# Designing a minibinder for a Microbacteriaceae GrpB family protein

Target: MTTPRRPDATAVELIGGVEPLEVPLHEYDERWPEVFEEHRRRILAVLPRVRVEHIGSTAVPGLAAKPIIDLVVVVDDITAEEDHLDALLAAGYVLRVREPGHRLVRTPTRDVHVHVYERGAAAIDAYLLLRDRLRSDPADRALYEGVKRELMRSRWDDMNAYADAKTAVILAIRERAAR

Starting binder: QSKSKNDVSISLKENQTVFPLDPDTFKIIYQIVLVKGGEESAENFTSKKKGEARFIEMLKEYGLL

Every structure and binding outcome here is computed rather than measured.

## The second strand and the loop after it

Q: Is E14A/Q16K a predicted upgrade over the template, the best design so far (here, the starting binder)?

A: No, it's a large downgrade, with no reliable binding pose. Binder E14 only grazes target V18, whereas Q16 hydrogen-bonds to target R96 and the E19 backbone. A lysine may be repelled by R96, though neither edit is tested alone.

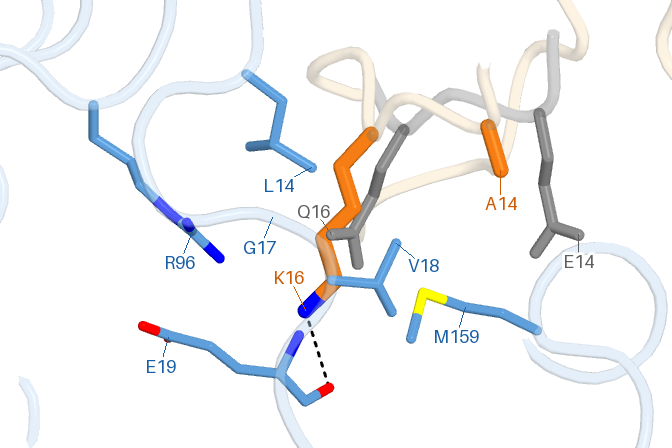
E14A/Q16K near target V18, E19 and R96, with old side chains gray, new ones orange and target residues blue. These views use one predicted model apiece and draw its polar contacts as dashes; a bond that most other predictions lack is treated as absent in the text.

Q: How should Q16M/P23F rank against the template in predicted binding?

A: Below it. Binder M16 still lies against target L14, V18 and M159 but forfeits both of glutamine's hydrogen bonds, a plausible cost. In the loop, F23 keeps proline's contacts except target G56.

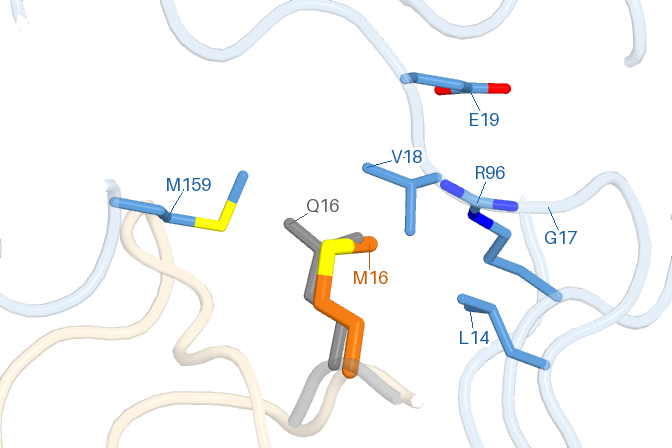
Q16M beside target L14, V18, E19 and R96.

## The third strand and its neighbours

Q: Is T25D/I28H a gain or a loss for predicted binding?

A: Seemingly a gain, and this design becomes the template. Binder T25 rests on target A163, while D25 forms salt bridges with target K66 and K166. H28 gives up packing on target V18 and M159 but keeps the backbone hydrogen bond to N160. Charge pairing may explain the gain, although the edits arrive together.

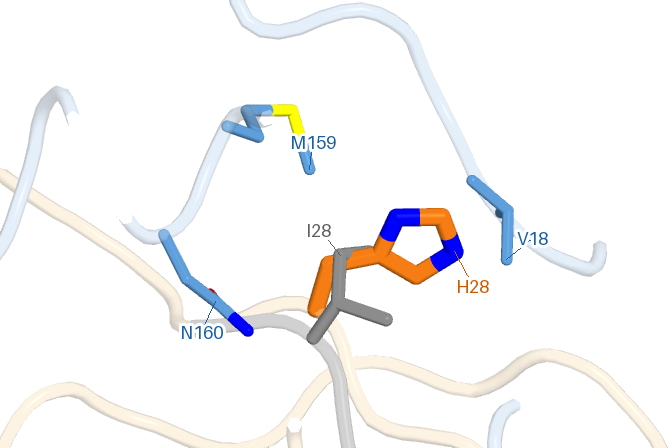
I28H near target V18, M159 and N160.

Q: How does N15K/F26M stack up against the template on predicted binding?

A: Ahead of it, so both edits carry forward. Binder K15 retains only packing on target V12, and M26 trades target L104 and H113 for L21. Neither change obviously explains the gain, but binder D24 also picks up a hydrogen bond to target Y144 and a salt bridge with K148.

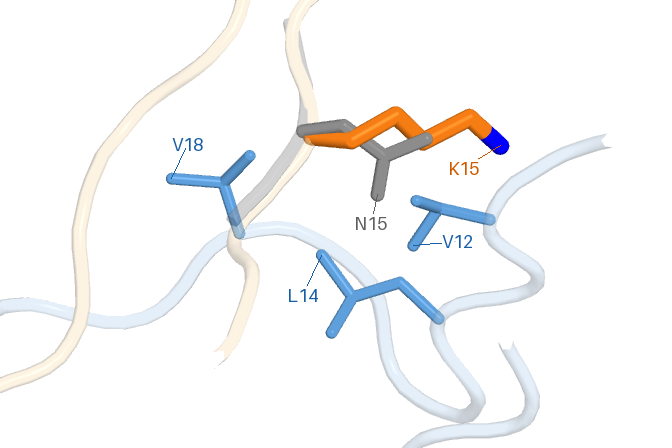
N15K beside target V12, L14 and V18.

Q: Is K27R/E40H an upgrade in predicted binding?

A: No, it's a sideways move, and the template stays. On the binder's third strand, R27 loses lysine's salt bridge with target D164. On the fourth, H40 loses the hydrogen bond to target T10. Both bonds appear dispensable.

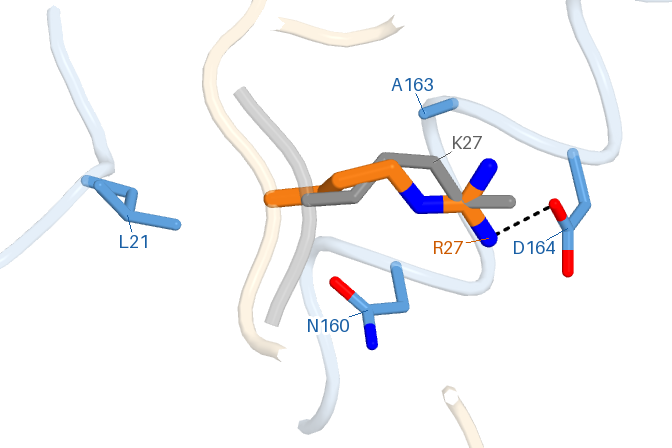
K27R near target N160, A163 and D164.

## The loop facing the target's lysines

Q: Where should D24E rank in predicted binding?

A: Level with the template, which is kept. Like aspartate, binder E24 hydrogen-bonds to target S57 and pairs with K148. It loses the bond to target Y144 but reaches K166, so either acid seems to suit this site.

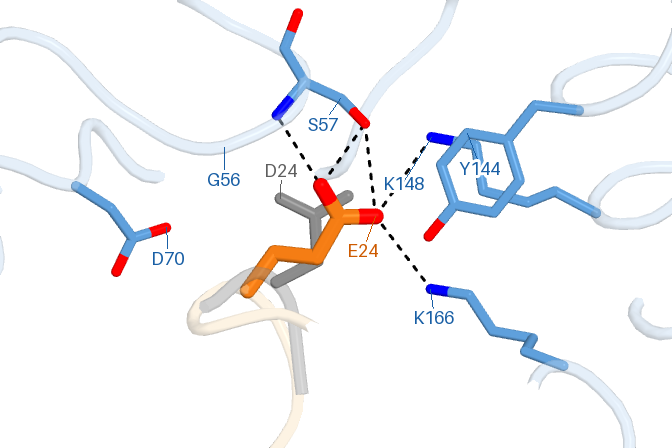
D24E among target S57, Y144, K148 and K166.

Q: Is D24L expected to be a gain or a loss for binding?

A: Seemingly a loss. Binder L24 merely packs against target D70, and the bonds to S57, Y144, K66 and K148 vanish. Leucine removes a like-charge pairing with D70, but that apparently cannot repay the lost polar network.

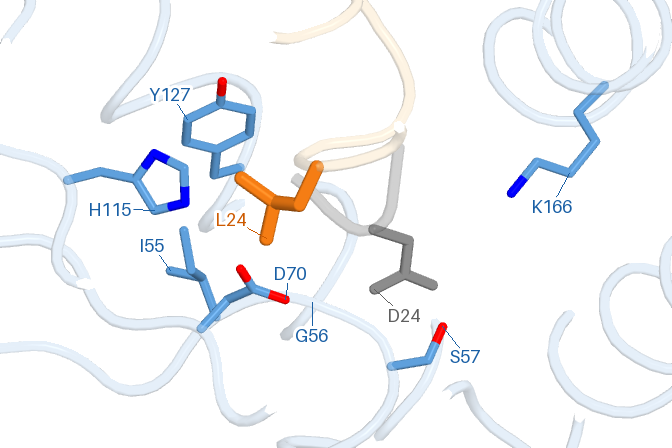
D24L near target S57, D70 and K166.

## Where the strands and loop meet the target

Q: How does K27I stack up on predicted binding?

A: Ahead of the template, which it replaces. Binder I27 keeps contact with target N160 and drops the D164 salt bridge, while binder D24 gains one with target K166. Isoleucine's branched side chain generally favors strands and may steady this one, but the local contacts alone don't explain the gain.

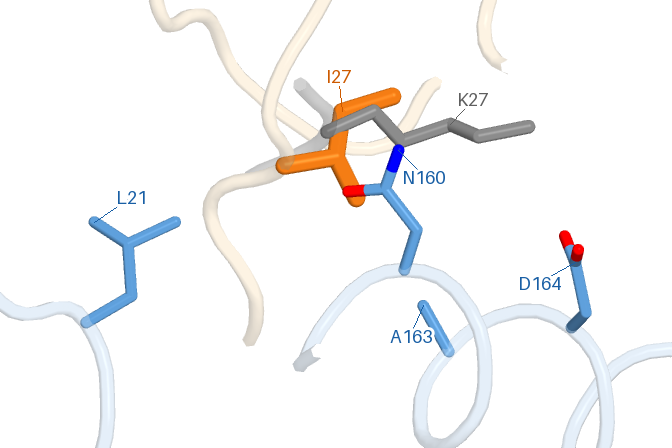
K27I beside target N160, A163 and D164.

Q: Is Q16F/D24N an upgrade in predicted binding?

A: No, it's a steep downgrade, without a dependable pose. Phenylalanine cannot supply binder Q16's side-chain hydrogen bonds, and asparagine lacks the charge that pairs D24 with target K148 and K166. Either loss could be responsible.

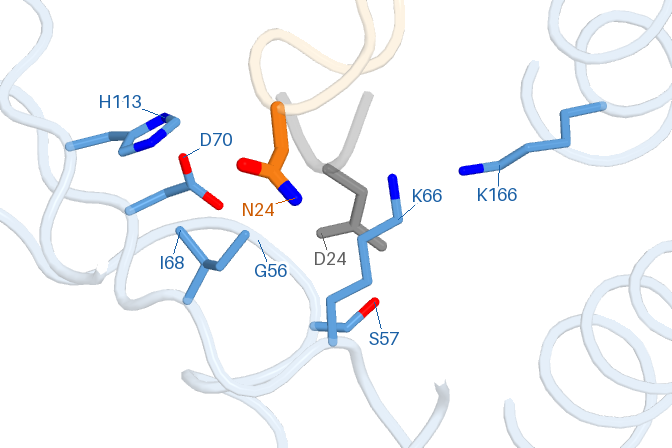
D24N near target S57, K66, D70 and K166.

Q: How should I27R/H28I rank in predicted binding?

A: Below the template. Binder R27 leaves target N160 and hydrogen-bonds to T167 and the A163 backbone. I28 swaps target L21 for V18 and loses the backbone bond to N160. That loss may matter, though isoleucine makes the bond in the starting binder, so it can't simply be blamed.

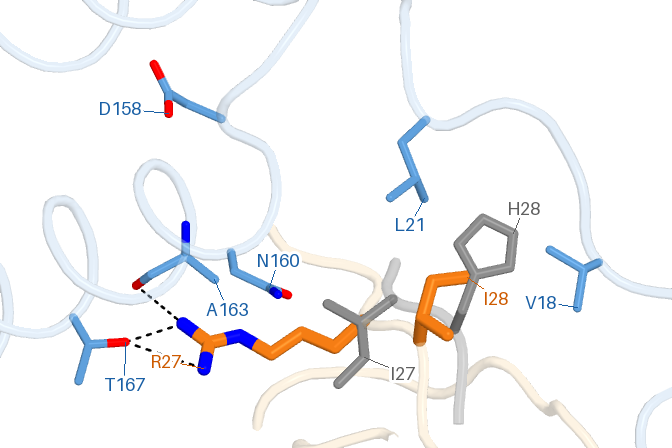
I27R/H28I among target V18, L21, N160, A163 and T167.

Q: Is D25T/M26F a predicted gain or loss for binding?

A: Seemingly a loss. Both edits restore starting residues. Binder F26 adds contact with target H113, but T25 replaces two salt bridges with a hydrogen bond to target K166. Binder D24 also loses target Y144, K148 and K166, suggesting that the weakened polar network outweighs the extra packing.

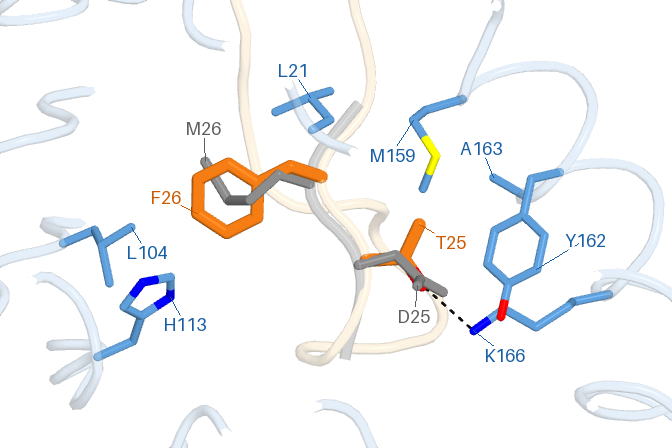
D25T/M26F near target L104, H113, Y162 and K166.

Q: How does H28T/Q31V stack up against the template on predicted binding?

A: Roughly level, so neither edit is adopted. Binder T28 loses target L21 but preserves the backbone bond to N160. Farther along the strand, V31 only brushes target A11 and V12, and glutamine's hydrogen bond to V12 seems little missed.

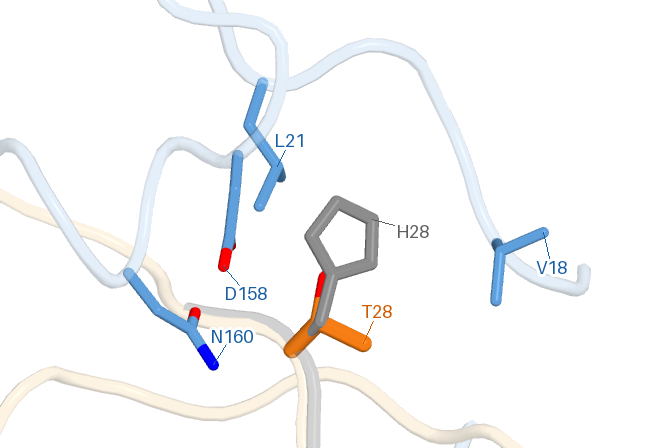
H28T near target V18, L21 and N160.

## The loop along the target's helix, and the flanking strands

Q: Is F19Y/E40P an upgrade in predicted binding?

A: No, it's a sideways move, leaving the template unchanged. Binder Y19 still rests on target A163 and adds hydrogen bonds to its backbone and to T167. P40 loses the bond to target T10, so the effects either cancel or are both small.

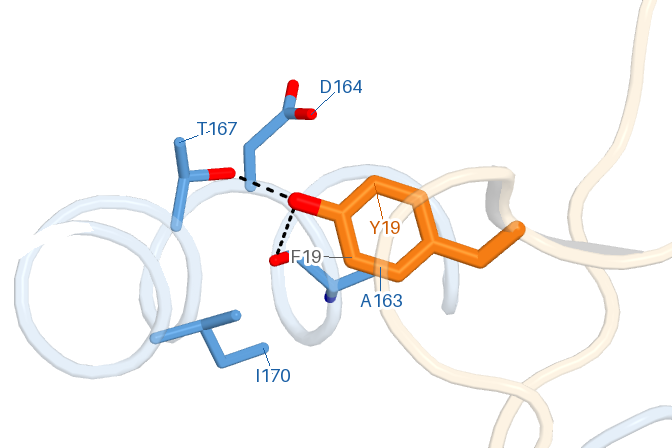
F19Y beside target A163, T167 and I170.

Q: Where should Q16I/D22I rank in predicted binding?

A: Far below the template, with no trustworthy pose. Isoleucine can replace neither binder Q16's bonds to target E19 and R96 nor D22's to target Y144 and K166. Both sites probably want polar groups, but their shares of the loss are unknown.

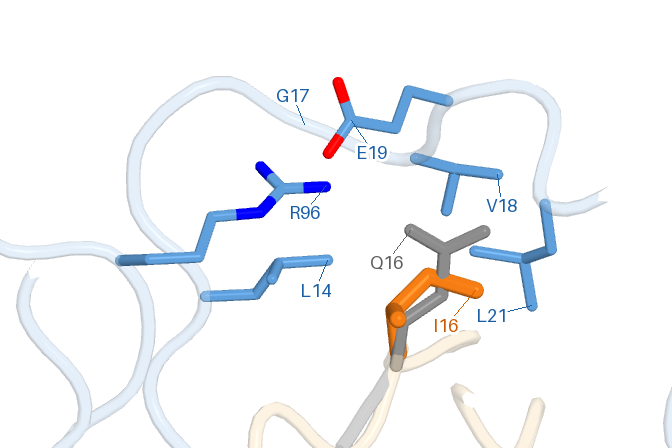
Q16I laid onto the template's pose, near target L14, E19 and R96.

Q: Is F19Y alone a gain or a loss for predicted binding?

A: Seemingly neither; it's a wash and isn't kept. Binder Y19 again bonds to target A163 and T167, while binder D24 loses target K166. New hydrogen bonds may merely replace bonds to water. The result also suggests that E40P costs little.

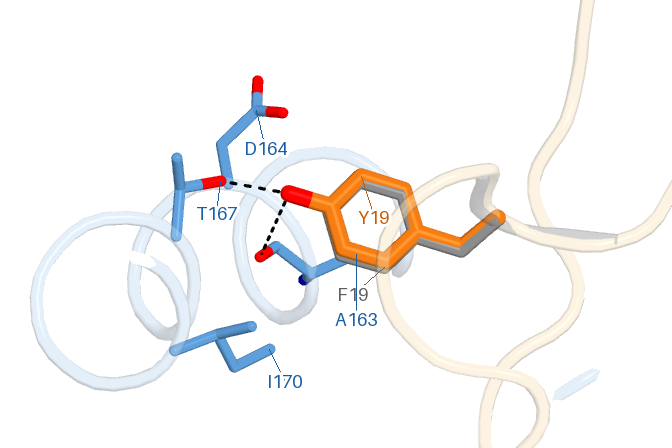
F19Y near target A163, D164 and T167.

Q: How does I27R/H28P stack up on predicted binding?

A: Roughly level, and the template stands. Binder R27 stays against target N160 this time. P28 trades target L21 for M159 and N160 and keeps the backbone bond, unlike the earlier I27R/H28I design, hinting that this bond matters more than the side chain.

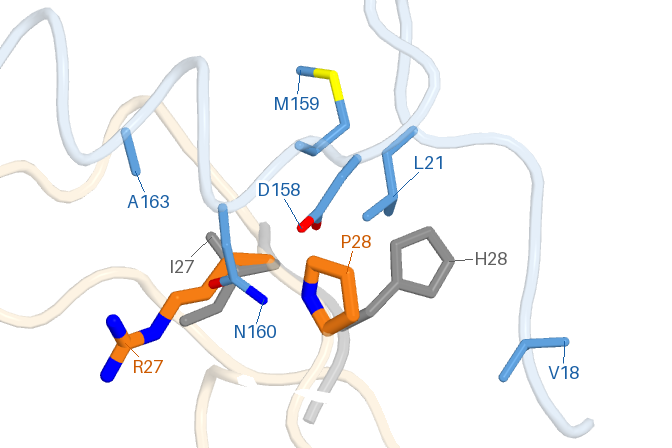
I27R/H28P among target L21, M159 and N160.

Q: Is D22K/M26R an upgrade in predicted binding?

A: No, it's a large downgrade, and no convincing pose emerges. Binder K22 reverses the charge that pairs with target K166, while R26 puts a charge where methionine meets target L21 and L104. Either could be disruptive.

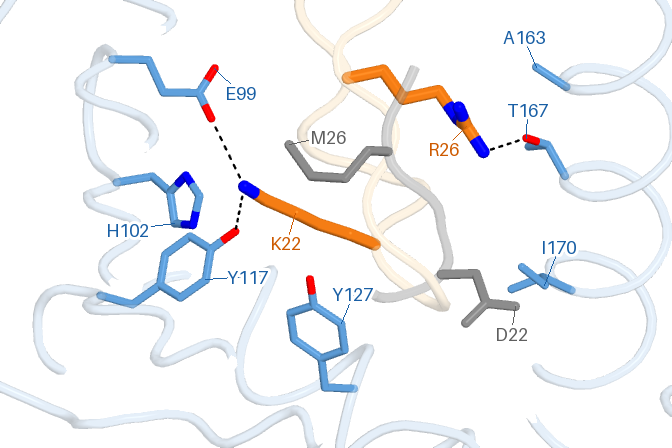
D22K/M26R with target E99, H102, Y127 and T167.

## What the target wants

The best design carries N15K/T25D/F26M/K27I/I28H and is predicted to bind far better than the start, with a confidently modelled interface.

Its sequence: QSKSKNDVSISLKEKQTVFPLDPDDMIHIYQIVLVKGGEESAENFTSKKKGEARFIEMLKEYGLL

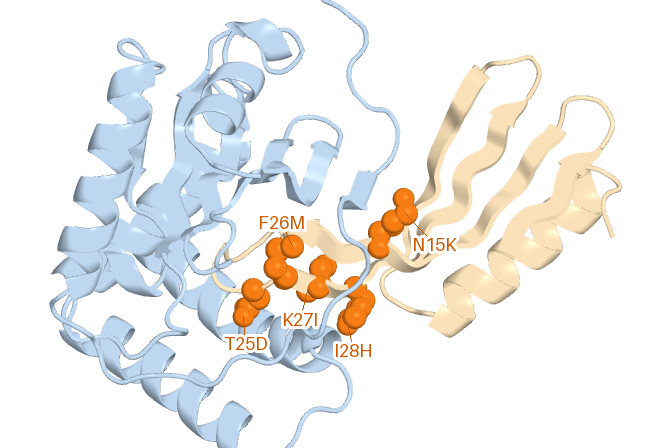
The final complex, with the target pale blue, the binder pale orange and side chains that differ from the start as orange spheres.

The predictions favor an acidic binder loop: D22 facing target Y144 and K166, an acid at 24 for S57 and K148, and D25 for K66 and K166. They also favor binder Q16, bonded to target E19 and R96. Every design that replaces it fares worse, though each carries a second edit.

On the third strand, the predictions favor isoleucine over lysine at binder 27, and M26 against target L21 and L104, though M26 is never tested alone. Binder 28 accepts histidine, threonine or proline in designs that keep the backbone bond to target N160. Binder 19 takes phenylalanine or tyrosine, and 31 and 40 appear tolerant.

The modelled results argue against stripping negative charge from the loop, adding positive charge there, or trading the hydrogen bonds of binder 16 and 24 for hydrophobic packing.